The target is a cupin type-2 domain-containing protein from Sinorhizobium.

Target sequence: MKIEELMFAESGGVPNNPRLPVLVYRQAIDVTENGATRIEERFRANGWRGLWRDGVFAHHHYHCGAHEVLGIAEGRARLLIGGPDGQEVEVAAGDVILLPAGTGHRRNEASVDFLVVGGYPPGQDAGIQSGAATADDREAIVSVPLPSLDPILGAEGPAVTVWQSAMHAERGLGERQGH

Starting binder: MTKEEILEKIDELIEKFEEKGENTEDALEALEELKEGVENGLVPFEVTAKDRDGHPHEMRFDEDEDEYLAYKMVLDMIDNRNADLTVEIEFRKN

In silico complex, binder last:
């Protein structure tokens, strides 16, 4: 399993996440048989909730209140991640992509059988935003709690380790001491 | 969200999609069913939907999930697709 980290600056009103990378897990789950069920079982075992089966909308959108994991159960797609100036990411069955709060995404192209399992850390609200982010939206994004468990690797996975390190590095650089 | 806020949202979507009219009959029926469920404290367990192209859209909710977030997710699914889908809701039973 290969894990890629992608950072996105704000683009065309899409805020993205200023601190947390998108995480791409290549061939993370064996989906040869009962793929959607296997992905759901993995996400649920790692405490992720609000599980759904769907595609990805063809228009750019983001979630200010939730981190979102997408597991590819069937088929393949080209997803534009990170707003209009973002990056096209090709995904296929067995891949997983973790979108920190604020990350813009849309489907540019997909196979007919493209099927995604999605989910969120418990209690996080994945309401959809499509317009330019406000100051309140940006405040909400940076306030979304980090997950306690990585959706694939649990306590030792990059959604815990990489994301916690990203927050600690920002704290060390931006720590305000009135001295 | 509160119970009252969820019920207000349901009524807003019912009105919106009654005004739209075309291809909304099944979704409107599901919204009325969800409204009755919310009023009686019933929580969705499984939601299955299909759009006009035949693509499935599914959700499943465990007992430990926030019930008002579950209601909101169902409402968002219907609203985000302009009520242009068939929807069946299975409520959790005691």
């Amino acid at each position: 399993m290969k894990i890629e980290e992608l950072m996105f600056a704000e683009s065309g009103g899409v805020p993205n996440n200023p601190r947390l990378p998108v995480l791409v897990y290549r061939q993370a789950i064996d989906v040869t048989e009962n793929g959607a069920t296997r992905i759901e079982e993995r996400f649920r075992a790692n405490g992720w909730r609000g599980l759904w089966r769907d595609g990805v909308f063809a228009h750019h959108h983001y979630h200010c209140g939730a981190h979102e994991v997408l597991g590819i159960a069937e088929g393949r797609a080209r997803l534009l991640i990170g707003g209009p100036d973002g990056q096209e990411v090709e995904v296929a069955a067995g891949d997983v992509i973790l979108l920190p709060a604020g990350t813009g995404h849309r489907r540019n192209e997909a196979s007919v059988d493209f099927l995604v399992v999605g989910g969120y850390p418990p209690g996080q609200d994945a309401g959809i935003q499509s317009g330019a982010a406000t100051a309140d939206d940006r405040e909400a994004i940076v306030s979304v709690p980090l997950p306690s468990l990585d959706p694939i690797l649990g306590a030792e996975g990059p959604a815990v380790t990489v994301w916690q390190s990203a927050m600690h590095a920002e704290r060390g650089l931006g720590e305000r001491q009135g001295h | 969200m509160t119970k009252e806020e969820i019920l207000e949202k349901i009524d807003e979507l019912i009105e919106k999609f009654e005004e739209k009219g075309e291809n909304t009959e099944d979704a409107l029926e599901a919204l009325e069913e969800l409204k009755e469920g919310v009023e009686n404290g019933l929580v969705p367990f499984e939601v299955t939907a299909k759009d006009r192209d035949g693509h499935p859209h599914e959700m499943r909710f465990d007992e430990d999930e926030d019930e008002y977030l579950a209601y909101k997710m169902v409402l968002d699914m219907i609203d985000n697709r302009n009520a242009d889908l068939t929807v069946e809701i299975e409520f959790r039973k005691n």

Every structure and outcome here comes from computer prediction, not from an experiment.

## Step 1: L69F and K72R

In the binder's third helix, L69 rests against target G123 and D125, and K72 forms a salt bridge with D125. What do L69F and K72R do?

They are predicted to weaken binding, so the starting design remains the incumbent. F69 shifts toward target R49 and G50, while R72 trades the salt bridge for hydrogen bonds to the backbone of G123 and Q124. Binder R60 also loses its backbone bond to target L51, suggesting that the bulkier pair disturbs the fit.

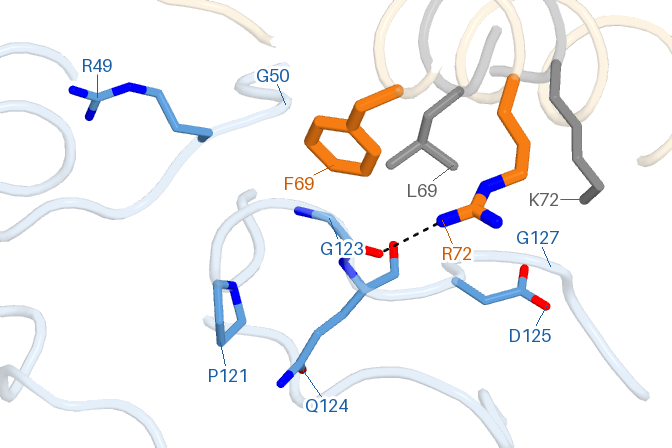
L69F and K72R near target R49, G50 and G123 to D125, with old side chains gray, new ones orange and target residues blue. The close-ups each come from a single predicted structure, whose polar contacts are dashed; only those that persist from model to model count as bonds in the text.

## Step 2: R60H and D76N

R60, in the binder's second strand, pairs backbone to backbone with target L51. Helix residue D76 sits near the like-charged target D125. How do R60H and D76N fare?

Predicted binding weakens sharply. H60 keeps the backbone bond and N76 grazes target G127, but binder E58 no longer lies against R53. Removing a likely repulsion is evidently not enough, and the contacts leave the size of the drop unexplained.

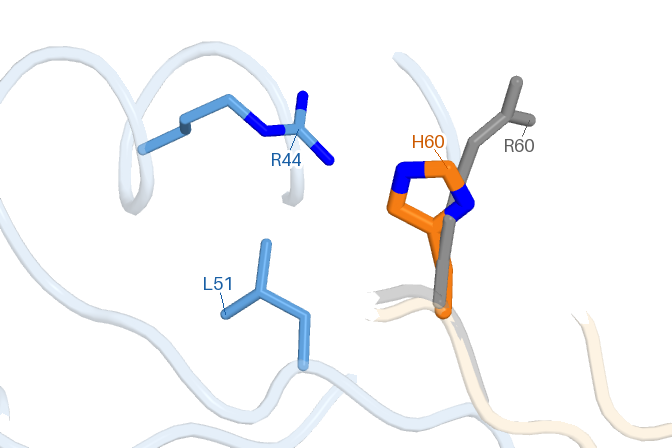
R60H beside target R44 and L51.

## Step 3: P56H and K72R

Binder strand residue P56 only brushes target R53 and D54, while K72 lies against D125 and pairs with its charge. What follows from P56H and K72R?

The pair is predicted to weaken binding. H56 stays peripheral, and R72 keeps the salt bridge without the close packing. That looser fit may matter, but neither mutation is tested alone.

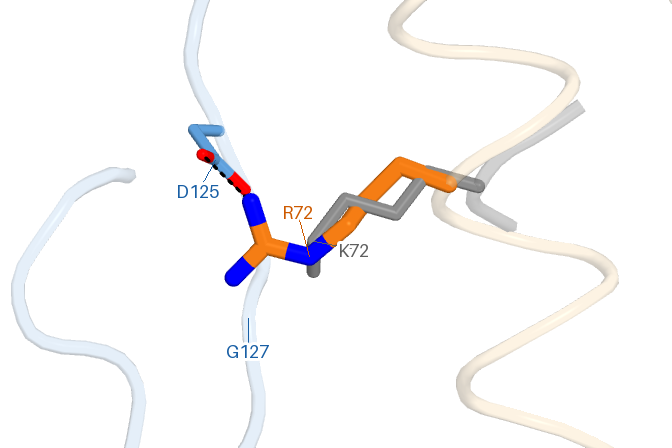
K72R near target D125 and G127.

## Step 4: H57W and D76S

On the binder strand, H57 touches target D54 and hydrogen-bonds to it. D76 is the acid near target D125. What happens with H57W and D76S?

A large loss of binding is predicted. W57 still touches D54 but loses the hydrogen bond, and S76 makes only glancing contact with G127 and I128. Tryptophan may be too bulky here, though the serine could also be responsible.

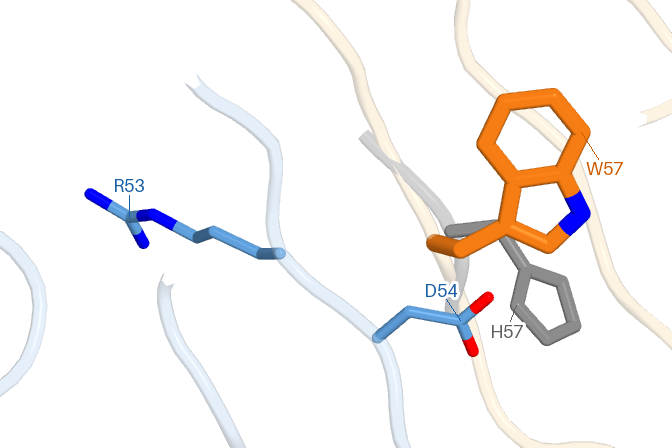
H57W beside target R53 and D54.

## Step 5: D62H and D64E

In a binder loop, D62 forms salt bridges with target R44 and R49, and D64 with R49. What is the effect of D62H and D64E?

Predicted binding is essentially unchanged. H62 touches R44 without a salt bridge, while E64 keeps its bridge and also lies along R49. The longer acid may offset the loss next door.

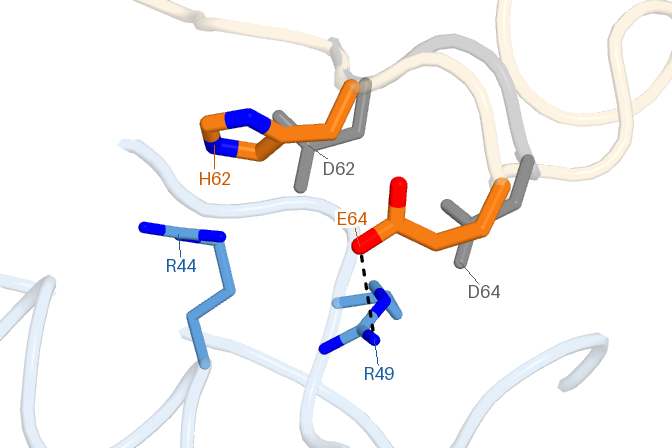
D62H and D64E facing target R44 and R49.

## Step 6: H55A and L69K

Binder strand residue H55 has no consistent partner, whereas L69 meets target G123 and D125. Where do H55A and L69K lead?

They are predicted to weaken binding severely, and the binder can no longer be placed reliably. Burying a charge where leucine sat is a plausible cause, but there are no dependable contacts to check.

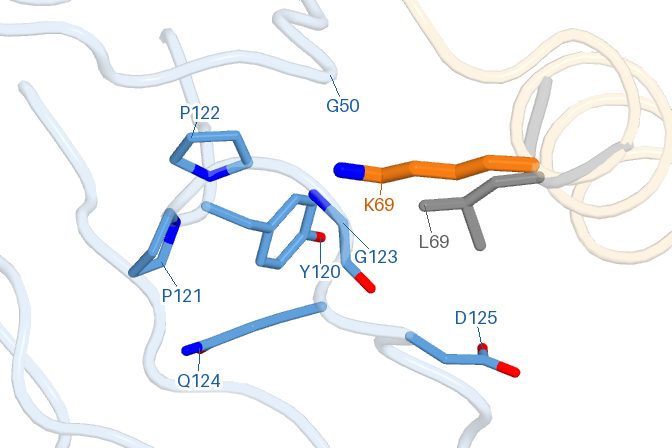
L69K near target G50 and Y120 to D125, with the variant laid onto the earlier design's pose.

## Step 7: D62W and R81N

Binder D62 pairs with target R44 and R49. R81, in the third helix, bridges to target D54 and touches target F57. How does the design respond to D62W and R81N?

Binding is predicted to weaken. W62 lies against both arginines but cannot balance their charge, and N81 has no stable contact. Losing charge pairs at both sites probably outweighs the added packing.

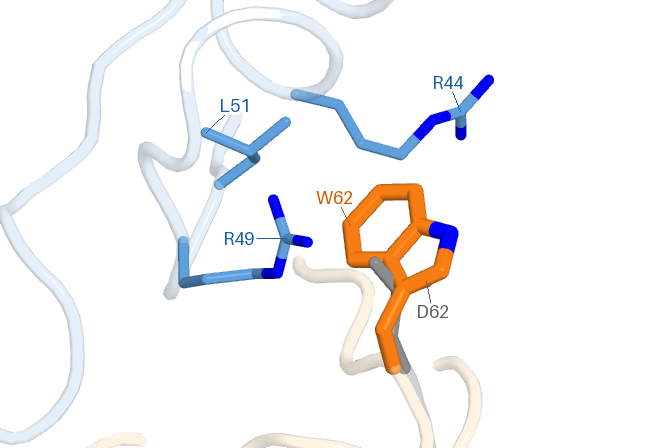
D62W among target R44, R49 and L51.

## Step 8: P56K and D76N

Binder P56 skims target R53 and D54, and D76 neighbours D125. What comes of P56K and D76N?

The prediction hardly moves. K56 remains at the margin, and N76 just reaches target G127. Since D76N is tolerated here, R60H becomes the likelier culprit in step 2, although K56 could be masking a cost.

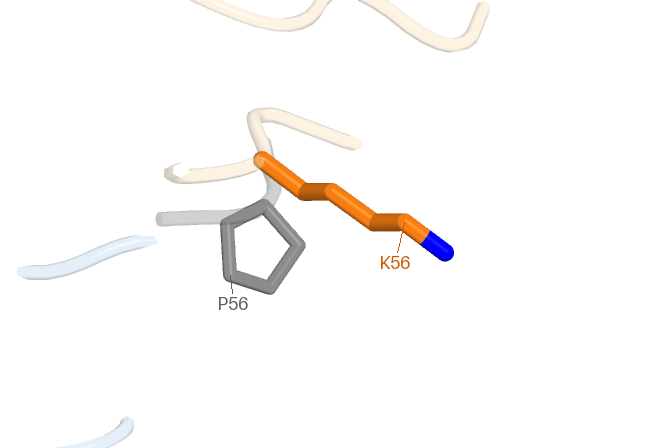
P56K, with no target residue close enough to be drawn.

## Step 9: E58N and D76N

Binder strand residue E58 pairs with the backbone of target R53 and also rests against that residue. D76 still sits near D125. What if E58N accompanies D76N?

This combination is predicted to weaken binding greatly. N58 keeps the backbone bond but loses the packing, while N76 brushes target A126 and G127. Given step 8, the likely lesson is that R53 favors a longer, acidic neighbour.

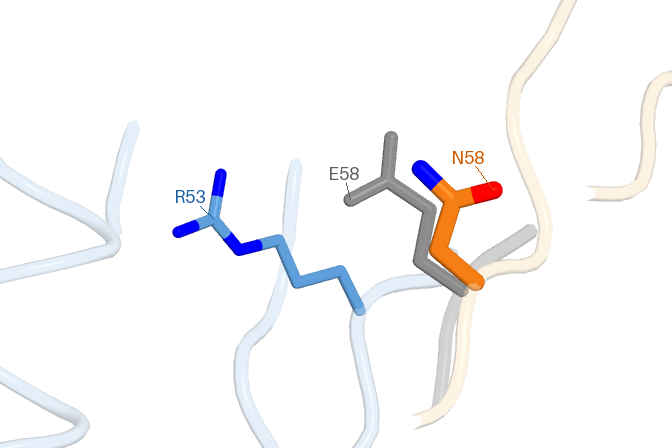
E58N beside target R53.

## Step 10: D62N and R81Y

Binder D62 engages target R44 and R49, while R81 meets target D54 and F57. What do D62N and R81Y bring?

Predicted binding falls steeply, and no trustworthy arrangement of the complex emerges. As in step 7, both positions lose their charge, which may leave the binder poorly anchored.

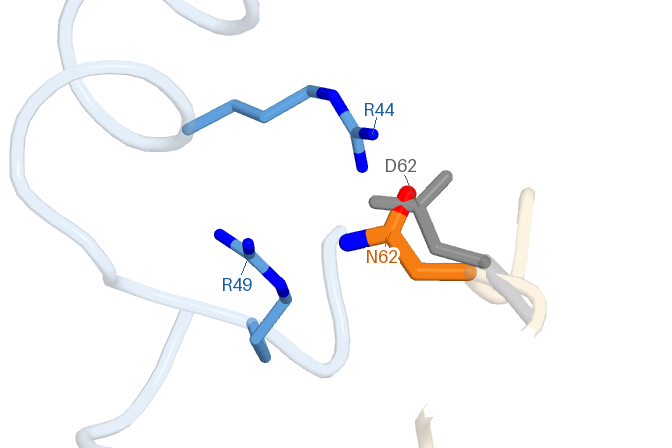
D62N near target R44 and R49, with the variant laid onto the earlier design's pose.

## Step 11: K72R and N80Q

Along the binder helix, K72 pairs with target D125 and N80 touches target F57. How do K72R and N80Q play out?

They leave predicted binding about where it was. R72 holds the salt bridge and touches G127. Q80 keeps target F57, reaches I128 and hydrogen-bonds to H59. These additions may offset a cost of arginine, which also appears in the setbacks of steps 1 and 3.

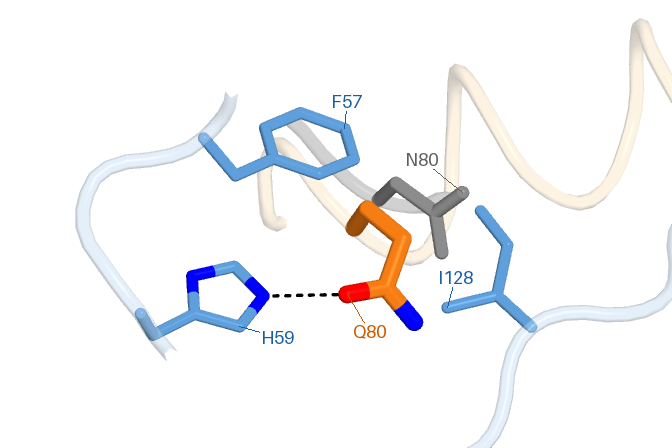
N80Q among target F57, H59 and I128.

## Step 12: D62N and L69F

Binder D62 bridges to target R44 and R49, and L69 sits against G123 and D125. What is the result of D62N with L69F?

The model predicts much weaker binding. N62 touches R44 but forms no salt bridge, F69 settles against G50, G123 and Q124, and binder E58 slips off R53. Lost charge and extra bulk may both contribute.

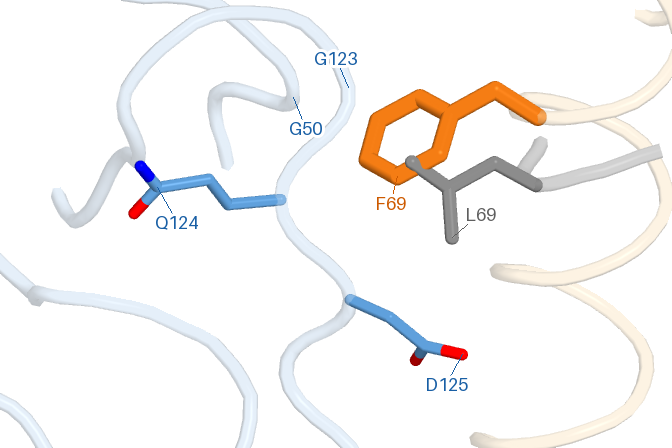
L69F near target G50, G123, Q124 and D125.

## Step 13: H57F and D62E

Binder H57 hydrogen-bonds to target D54, and D62 pairs with R44 and R49. What changes with H57F and D62E?

They are predicted to strengthen binding, and this design becomes the incumbent. Binder F57 gives up the hydrogen bond but lies against target W52 and D54, so that bond looks dispensable. E62 retains the R44 salt bridge and runs along both arginines, while binder M73 gains contact with Y120. Better packing with the charge preserved is a plausible reason, though the credit cannot be divided.

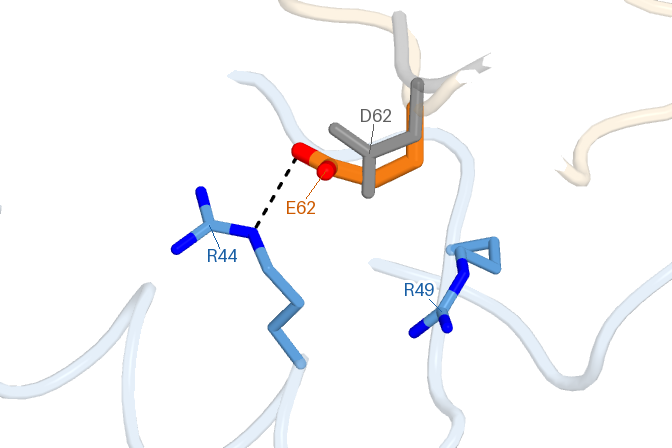
D62E facing target R44 and R49.

## Step 14: E65Q and K72Y

In the new incumbent, loop residue E65 touches target R49 and hydrogen-bonds to the G50 backbone, while K72 pairs with D125. What do E65Q and K72Y do?

Binding is predicted to weaken markedly, and the binder docks differently. Q65 keeps the G50 bond but leaves R49, and Y72 moves to target F57 and I128. The two charges may have helped hold the original orientation.

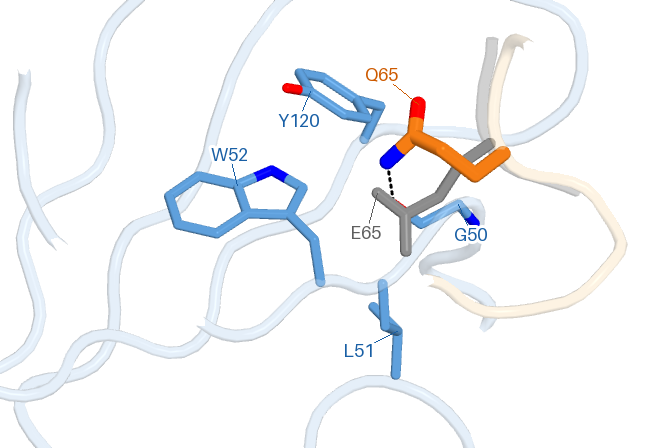
E65Q near target G50, L51, W52 and Y120, with the old binder laid onto the new pose.

## Step 15: R60T and M77R

The incumbent's R60 pairs with the backbone of target L51, while helix residue M77 has no lasting target contact. How do R60T and M77R compare?

Stronger binding is predicted, and both mutations are kept. T60 preserves the backbone bond, and threonine generally suits strands. R77 lies against target W52 and F57 and forms a salt bridge with D54, while binder E58 gains one with R53. Binder F57 loses contact with W52, and R81 with target F57. Arginine's ability to cover aromatic rings while reaching an acid may explain the gain, but its contribution is not isolated.

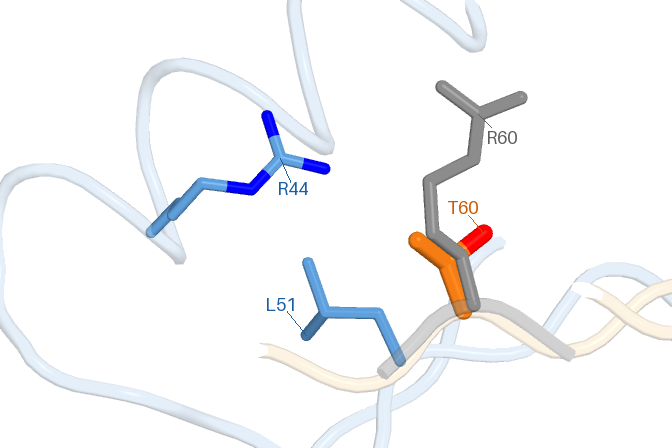
R60T beside target R44 and L51.

## What this target wants

The best design overall carries H57F, R60T, D62E and M77R. Its interface is confidently modelled, and it is predicted to bind more strongly than the start.

Final binder: MTKEEILEKIDELIEKFEEKGENTEDALEALEELKEGVENGLVPFEVTAKDRDGHPFEMTFEEDEDEYLAYKMVLDRIDNRNADLTVEIEFRKN

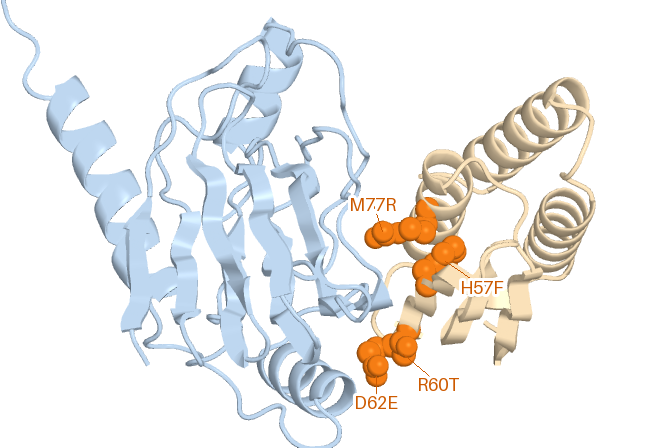
The final complex, with the target pale blue, the binder pale orange and side chains that differ from the start as orange spheres.

The predictions favor a binder strand that pairs with target L51 and R53 through positions 60 and 58. Threonine suits 60, glutamate at 58 complements R53, and phenylalanine fits at 57. In the following loop, they favor acids at 62, 64 and 65, facing the target's R44 and R49.

On the helix, they favor leucine at 69 against target G123, methionine at 73 against G50 and Y120, and lysine at 72 for D125. Arginines at 77 and 81 meet D54, with R77 also covering target W52 and F57. Position 80 accepts either amide side chain.

Because mutations come in pairs, the warnings are tentative. The predictions discourage tryptophan at 57, asparagine at 58 or 62, histidine at 60, phenylalanine or lysine at 69, and stripping the charge from 65, 72 or 81. Neutralizing D76 brings no predicted gain in any pairing tried, despite its like-charged neighbour.